The target was a DUF433 domain-containing protein from Cyanophyceae, possibly one domain of it: MTLQELQERVLQLPLQDRWQLVQQLLGSIQQETLEIGLPLNDEQAFPQIQYWTGTSGQANASIKGTGIRVQTIVIANTEWAWDVNKIAEEYDLSPAQVAEALRFYEAHKAEINDAISSGVALEAAAIHA

The starting binder was a nanobody, numbered sequentially along its chain: QVQLVESGGGLVQAGGSLRLSCAASGLTFSRRPTGWFRQAPGKEREFVAAILGKRFTRYADSVKGRFTISRDNSKNTQYLQMNSLKPEDTAVYYCAADGVDDDVYSDEDLYWGQGTQVTVSS

Predicted starting complex, target first:
Amino acid sequence: MTLQELQERVLQLPLQDRWQLVQQLLGSIQQETLEIGLPLNDEQAFPQIQYWTGTSGQANASIKGTGIRVQTIVIANTEWAWDVNKIAEEYDLSPAQVAEALRFYEAHKAEINDAISSGVALEAAAIHA
Amino acid sequence: QVQLVESGGGLVQAGGSLRLSCAASGLTFSRRPTGWFRQAPGKEREFVAAILGKRFTRYADSVKGRFTISRDNSKNTQYLQMNSLKPEDTAVYYCAADGVDDDVYSDEDLYWGQGTQVTVSS
Repeated sequence: MTLQELQERVLQLPLQDRWQLVQQLLGSIQQETLEIGLPLNDEQAFPQIQYWTGTSGQANASIKGTGIRVQTIVIANTEWAWDVNKIAEEYDLSPAQVAEALRFYEAHKAEINDAISSGVALEAAAIHA
Repeated sequence: QVQLVESGGGLVQAGGSLRLSCAASGLTFSRRPTGWFRQAPGKEREFVAAILGKRFTRYADSVKGRFTISRDNSKNTQYLQMNSLKPEDTAVYYCAADGVDDDVYSDEDLYWGQGTQVTVSS
């Protein structure tokens, strides 16, 4: 059973049953978070990064207020071999913003690498050309 | 509402030149990754050229040295200068721009124009 199929079935439950499930899921997540020490959300760990999951389940992340994706910075750093200062100058960012995007990448490496290899962004398409 | 409108396509003989334009409304090209793709009949859409930052450009190997991408941020317009055109450059050319927004997440990875036909005759 897919996550989408499960979600559809859950939404058919009576309201009180849905509330009970939400409470149980929150408790489970809180317990696992405490046991492994994971941050409750990326906003606390990466305050300058906007992060969301797209409709196909792919990770998307950008530097707040700029529209510059984390993968743009990762491609510049890894494929073009640019250091933090060169990336910051090219995209009108601070070195601190670039460094935070690279730290975000280290914490979300598999998701960002998958987005890059799928050609989801323009710079990713430029690599594959 | 985002709109990308291409112009400048047409019929040209091999060895000739064309300049494509793409004017944007509803988004600003400045520093945003923007570029050009093309699609020949019966083929998948392929990358042609991009400006990936303020000045950083990339080209498909098949067009390097012949095509030049540029952008005029004051006119919110990007250009593709196509020189030494070959029959294999015949395609519909599409303007593209990164769809990420500061305040609202887009479901679109890229915004696309309607396309402009380029036909290179021998």

The site included a helix bearing target L122, A125 and A126, which met the binder's framework. Binder CDR2 lay against target W80, W82 and the acidic E89–D92 stretch, while CDR3 reached target W52 and the loop carrying R69. All structures and binding outcomes described here were computed rather than measured. Each trial mutated the parent, the best binder up to that point.

Trial 1 made V100I in CDR3, where valine rested against target W52, G67 and R69. Computed binding was essentially unchanged. Isoleucine only grazed target W52, suggesting that its extra carbon found nothing useful to fill.

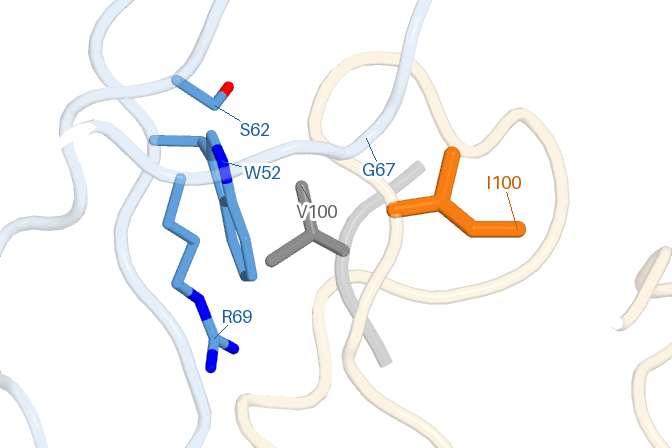
V100I near target W52, G67 and R69, with the old side chain gray, the new one orange and target residues blue. The close-ups each come from a single predicted structure, whose polar contacts are dashed; the description keeps to bonds found in a majority of the models.

Trial 2 combined T34R in CDR1 with G53T in CDR2. The old residues barely reached target L122 and E90/Y91, respectively. The predicted effect was neutral. T53 packed against target E90 and Y91 and hydrogen-bonded to E90, but binder L52 and K54 lost hydrogen bonds, perhaps cancelling the gain.

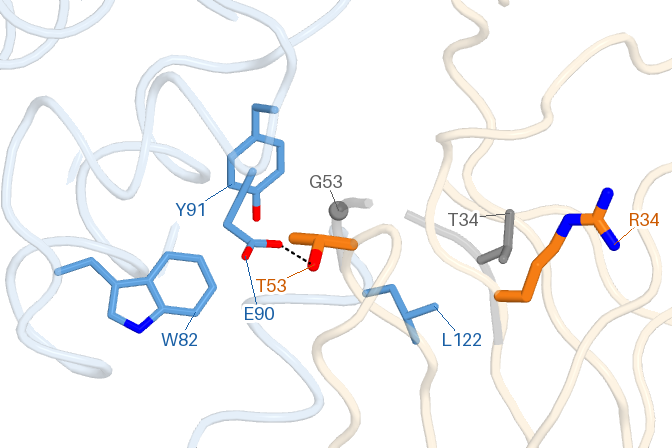
G53T and T34R with target E90, Y91 and L122.

Trial 3 paired Y105I and D109S in CDR3. The tyrosine lay against target Q50 and W52, and the aspartate formed a salt bridge with target R69. The variant matched the parent in silico. I105 still touched target W52, while S109 gave up the salt bridge, which therefore seemed dispensable.

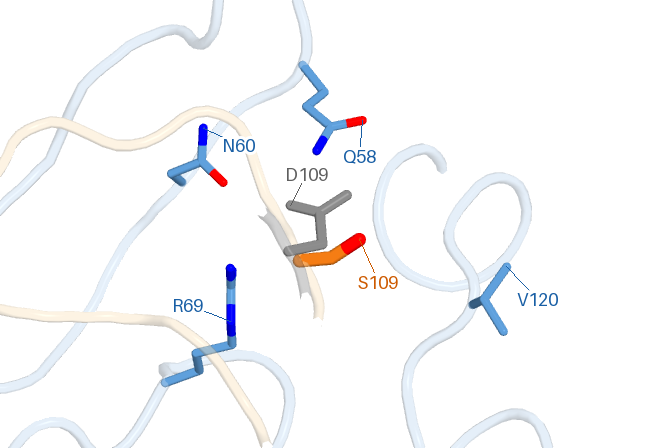
D109S beside target R69 and V120.

In trial 4, D102N replaced a CDR3 aspartate hydrogen-bonded to the backbone of target T66 and G67. Computed binding held steady. Asparagine only packed against target G65, so those bonds probably contributed little.

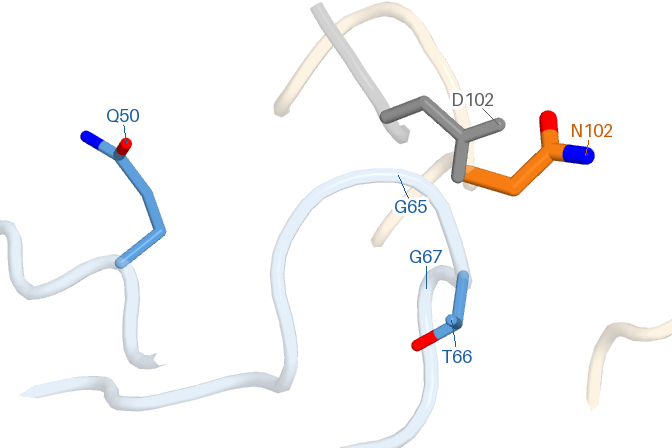
D102N near target G65, T66 and G67.

Trial 5 made R32Q at a CDR1 arginine with no consistent target contact. Computed binding went up, and this variant became the parent. Glutamine merely brushed target T66, G67 and I68. The contacts did not explain the gain, although removing a positive charge near the loop bearing target R69 may have helped.

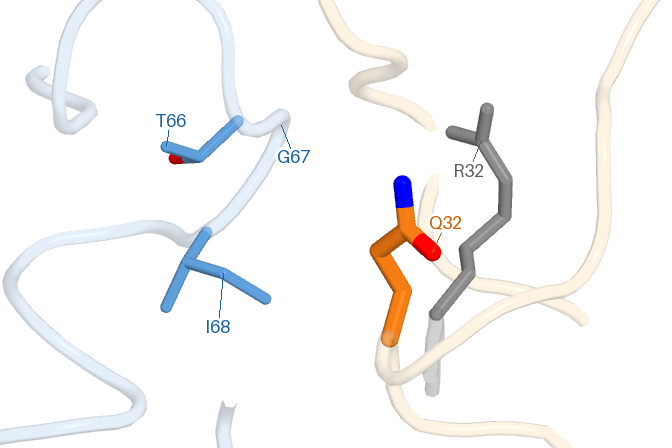
R32Q beside target T66, G67 and I68.

Trial 6 introduced D102S, Y105V and S106D in CDR3. Binder D102 touched target G65 and T66, Y105 touched Q50 and W52, and S106 grazed W52. The variant underperformed in silico. S102 and D106 retained their predecessors' contacts, but V105 had no steady contact, possibly because valine was too short to reach the tryptophan.

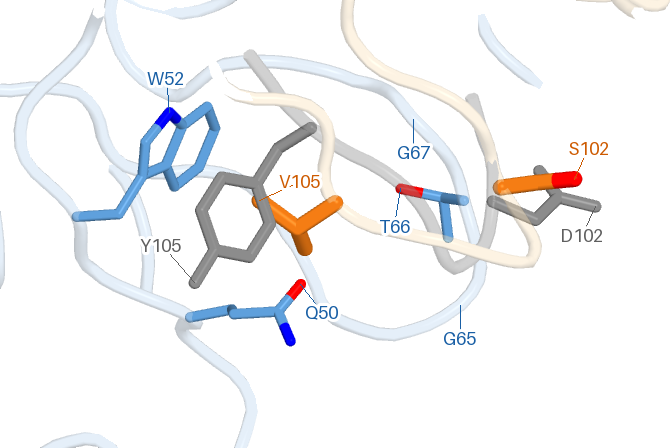
D102S and Y105V with target Q50, W52, G65 and T66.

Trial 7 combined Q32M and G35V in CDR1, whose original residues lightly touched target T66–I68 and L122, respectively. The predicted effect was negative. M32 packed against target G67 and V35 against L122, but binder L52 and L110 lost contacts with target L122 and V120. Branched valine may have crowded its neighbours, though methionine could also have been responsible.

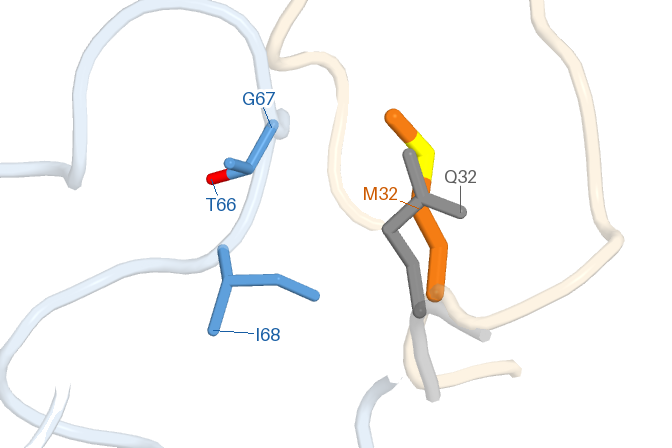
Q32M beside target T66, G67 and I68.

Trial 8 made R31F in CDR1 and R55S in CDR2. R31 touched target T66 and I68 and hydrogen-bonded to the backbone of Y91 and D92, while R55 bonded to target E90 through its own backbone. Computed binding went down. F31 lay against target Y91 and D92, S55 kept the backbone bond, and binder K54 lost its salt bridge to target D92. Removing two positive charges beside an acidic stretch was a plausible cost.

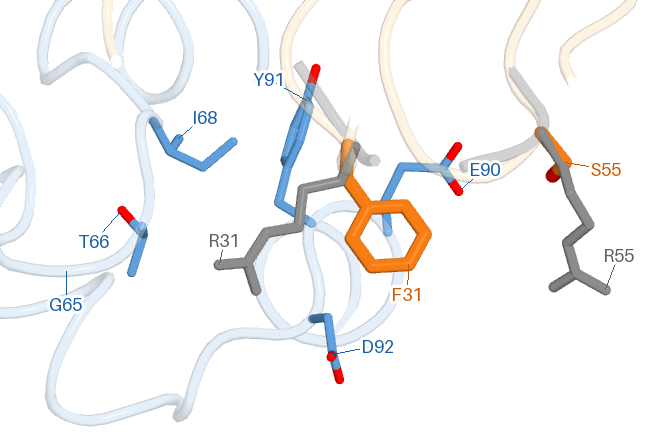
R31F and R55S near target E90, Y91 and D92.

Trial 9 brought together P33V in CDR1 and A96V and D98T in CDR3. P33 packed against target L122 and E123, A96 grazed L122, and D98 formed a salt bridge with target R69. The predicted effect was strongly negative. Both valines contacted target L122, but the salt bridge disappeared, as did CDR2 hydrogen bonds to target E89 and E90. Lost charge pairing, crowding or the loss of proline's rigidity could each have contributed.

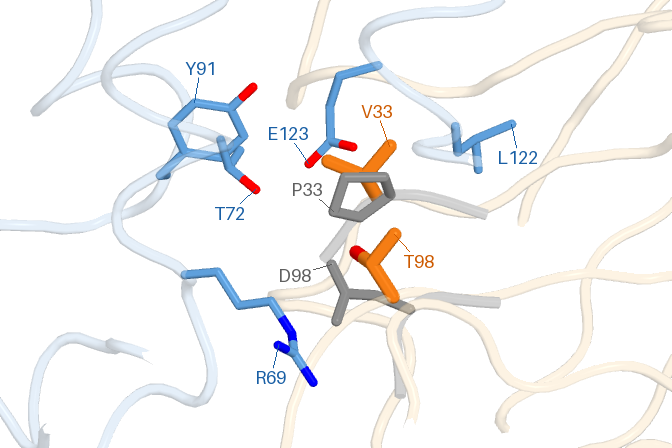
P33V and D98T with target R69, L122 and E123.

Trial 10 altered CDR2 with G53P, F56G and R58K. G53 skimmed target E90 and Y91, F56 packed against target W80 and W82, and R58 touched and hydrogen-bonded to target A126. The variant underperformed badly in silico. It could not be placed reliably on the target, perhaps because proline distorted the loop while glycine removed its aromatic packing.

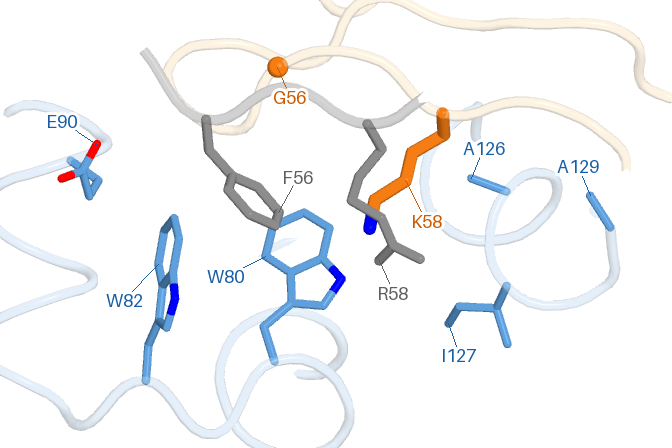
R58K and F56G with target W80, W82 and A126.

Trial 11 combined T34V, G53T and G99K, at positions barely touching target L122, E90/Y91 and R69, respectively. Computed binding fell sharply. T53 again hydrogen-bonded to target E90, V34 and K99 made little contact, and binder R31 lost several interactions. Since G53T had been tolerated earlier, a likelier suspect was CDR3's K99, which replaced a flexible glycine with a positive charge near target R69.

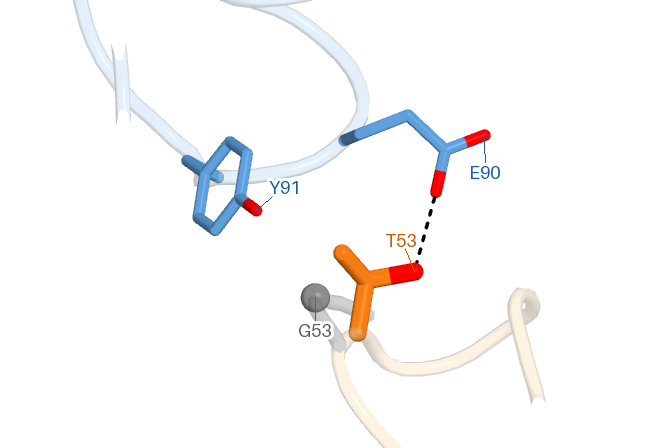
G53T beside target E90 and Y91.

Trial 12 made R31F, F56L and D101N. R31 spanned target T66, I68, Y91 and D92, F56 lay against target W80 and W82, and D101 grazed target G67. The predicted effect was negligible. F31 again met target Y91 and D92, N101 remained peripheral, and L56 retained both tryptophan contacts, suggesting that an aliphatic side chain could serve there.

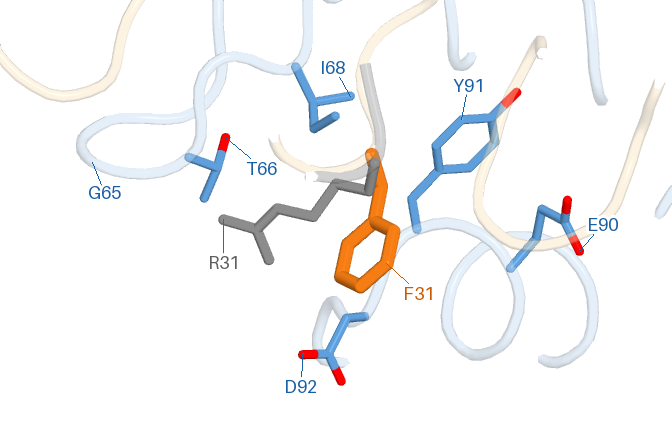
R31F with target T66, I68, Y91 and D92.

Trial 13 introduced R31V, K54S and Y105H. R31 had the same contacts as before, K54 formed salt bridges with target E89 and D92, and Y105 packed against target Q50 and W52. Computed binding declined. V31 touched only target Y91, S54 kept just a backbone bond to target E90, and H105 barely reached its partners. All three lost contacts, so the cost may have been shared.

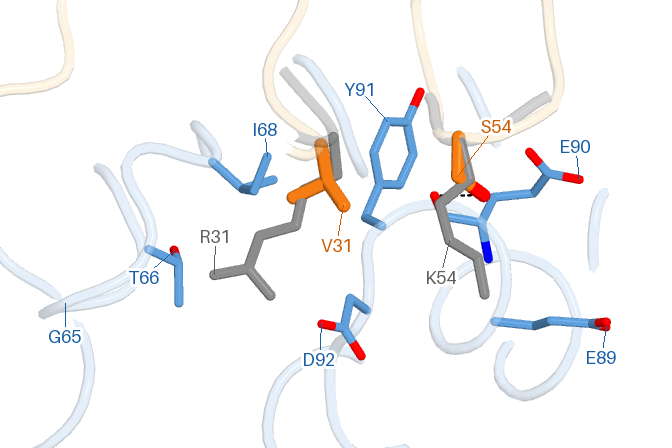
R31V and K54S near target E89, E90, Y91 and D92.

Trial 14 combined G35A, G53S and D109T, at positions then only grazing target L122, E90/Y91 and R69/V120, respectively. The variant outperformed the parent in silico and replaced it. A35 packed against target L122, and T109 against R69. S53 nestled against target W82, E90 and Y91 and hydrogen-bonded to E90. Small side chains plausibly filled gaps without crowding, but none of the three was tested alone.

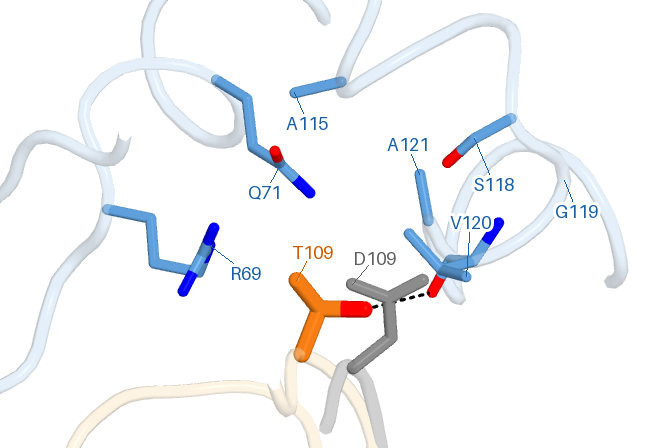
D109T near target R69 and V120.

In trial 15, F56S removed the ring lying against target W80 and W82. The predicted effect was negative. Serine retained contact with target W82 but not W80. Together with the tolerance of leucine, this suggested a need for hydrophobic bulk spanning both tryptophans.

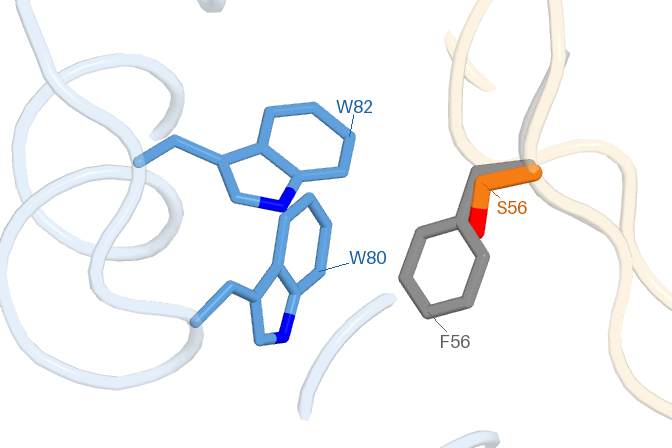
F56S beside target W80 and W82.

Trial 16 paired R31F with R58V. R31 now touched target T66, I68 and Y91 and hydrogen-bonded to the D92 backbone, whereas R58 only brushed target I127. Computed binding rose, and both mutations were kept. F31 packed against target Y91 and D92, and V58 against target A126, a small nonpolar residue suited to valine. R31F had not improved earlier combinations, so the gain may have come from V58 or depended on the new parent.

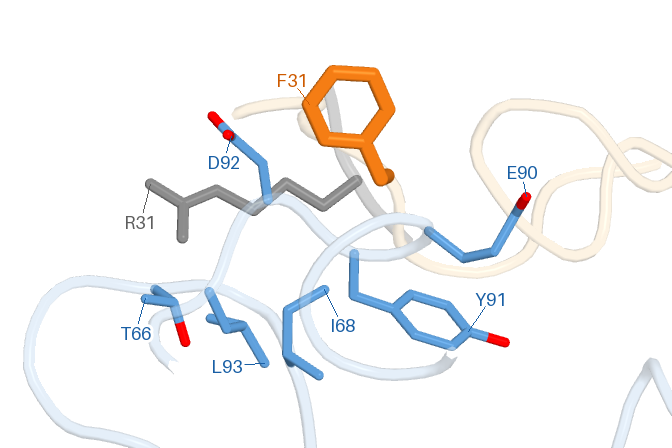
R31F with target T66, I68, Y91 and D92.

The best design carried R31F, R32Q, G35A, G53S, R58V and D109T. It had a confidently modelled interface and far outperformed the starting nanobody in silico: QVQLVESGGGLVQAGGSLRLSCAASGLTFSFQPTAWFRQAPGKEREFVAAILSKRFTVYADSVKGRFTISRDNSKNTQYLQMNSLKPEDTAVYYCAADGVDDDVYSDETLYWGQGTQVTVSS

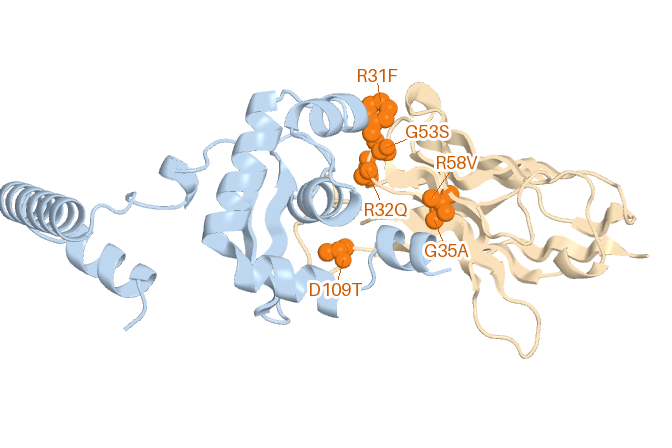
The final complex, with the target pale blue, the binder pale orange and mutated side chains shown as orange spheres.

Overall, the predictions favored a binder that covered the target's L122–A126 helix with nonpolar side chains, supplied by P33, A35, F37, F47, L52, V58 and L110. They favored a bulky hydrophobic residue at binder position 56 against target W80 and W82, and a small hydroxyl-bearing one at 53 beside target E90. Basic residues at binder 54 and 55 complemented the target's acidic stretch, and binder D98 paired with target R69, although these charges were never changed alone. Binder position 105 appeared to need enough reach to meet target W52, and position 32 did better with glutamine than arginine.

The predictions argued against serine at binder position 56. More tentatively, because the mutations came in groups, they also disfavored stripping positive charge from 54 and 55, removing the acid at 98, adding valines at 33, 35 or 96 beside target L122, and placing proline at 53 or lysine at 99.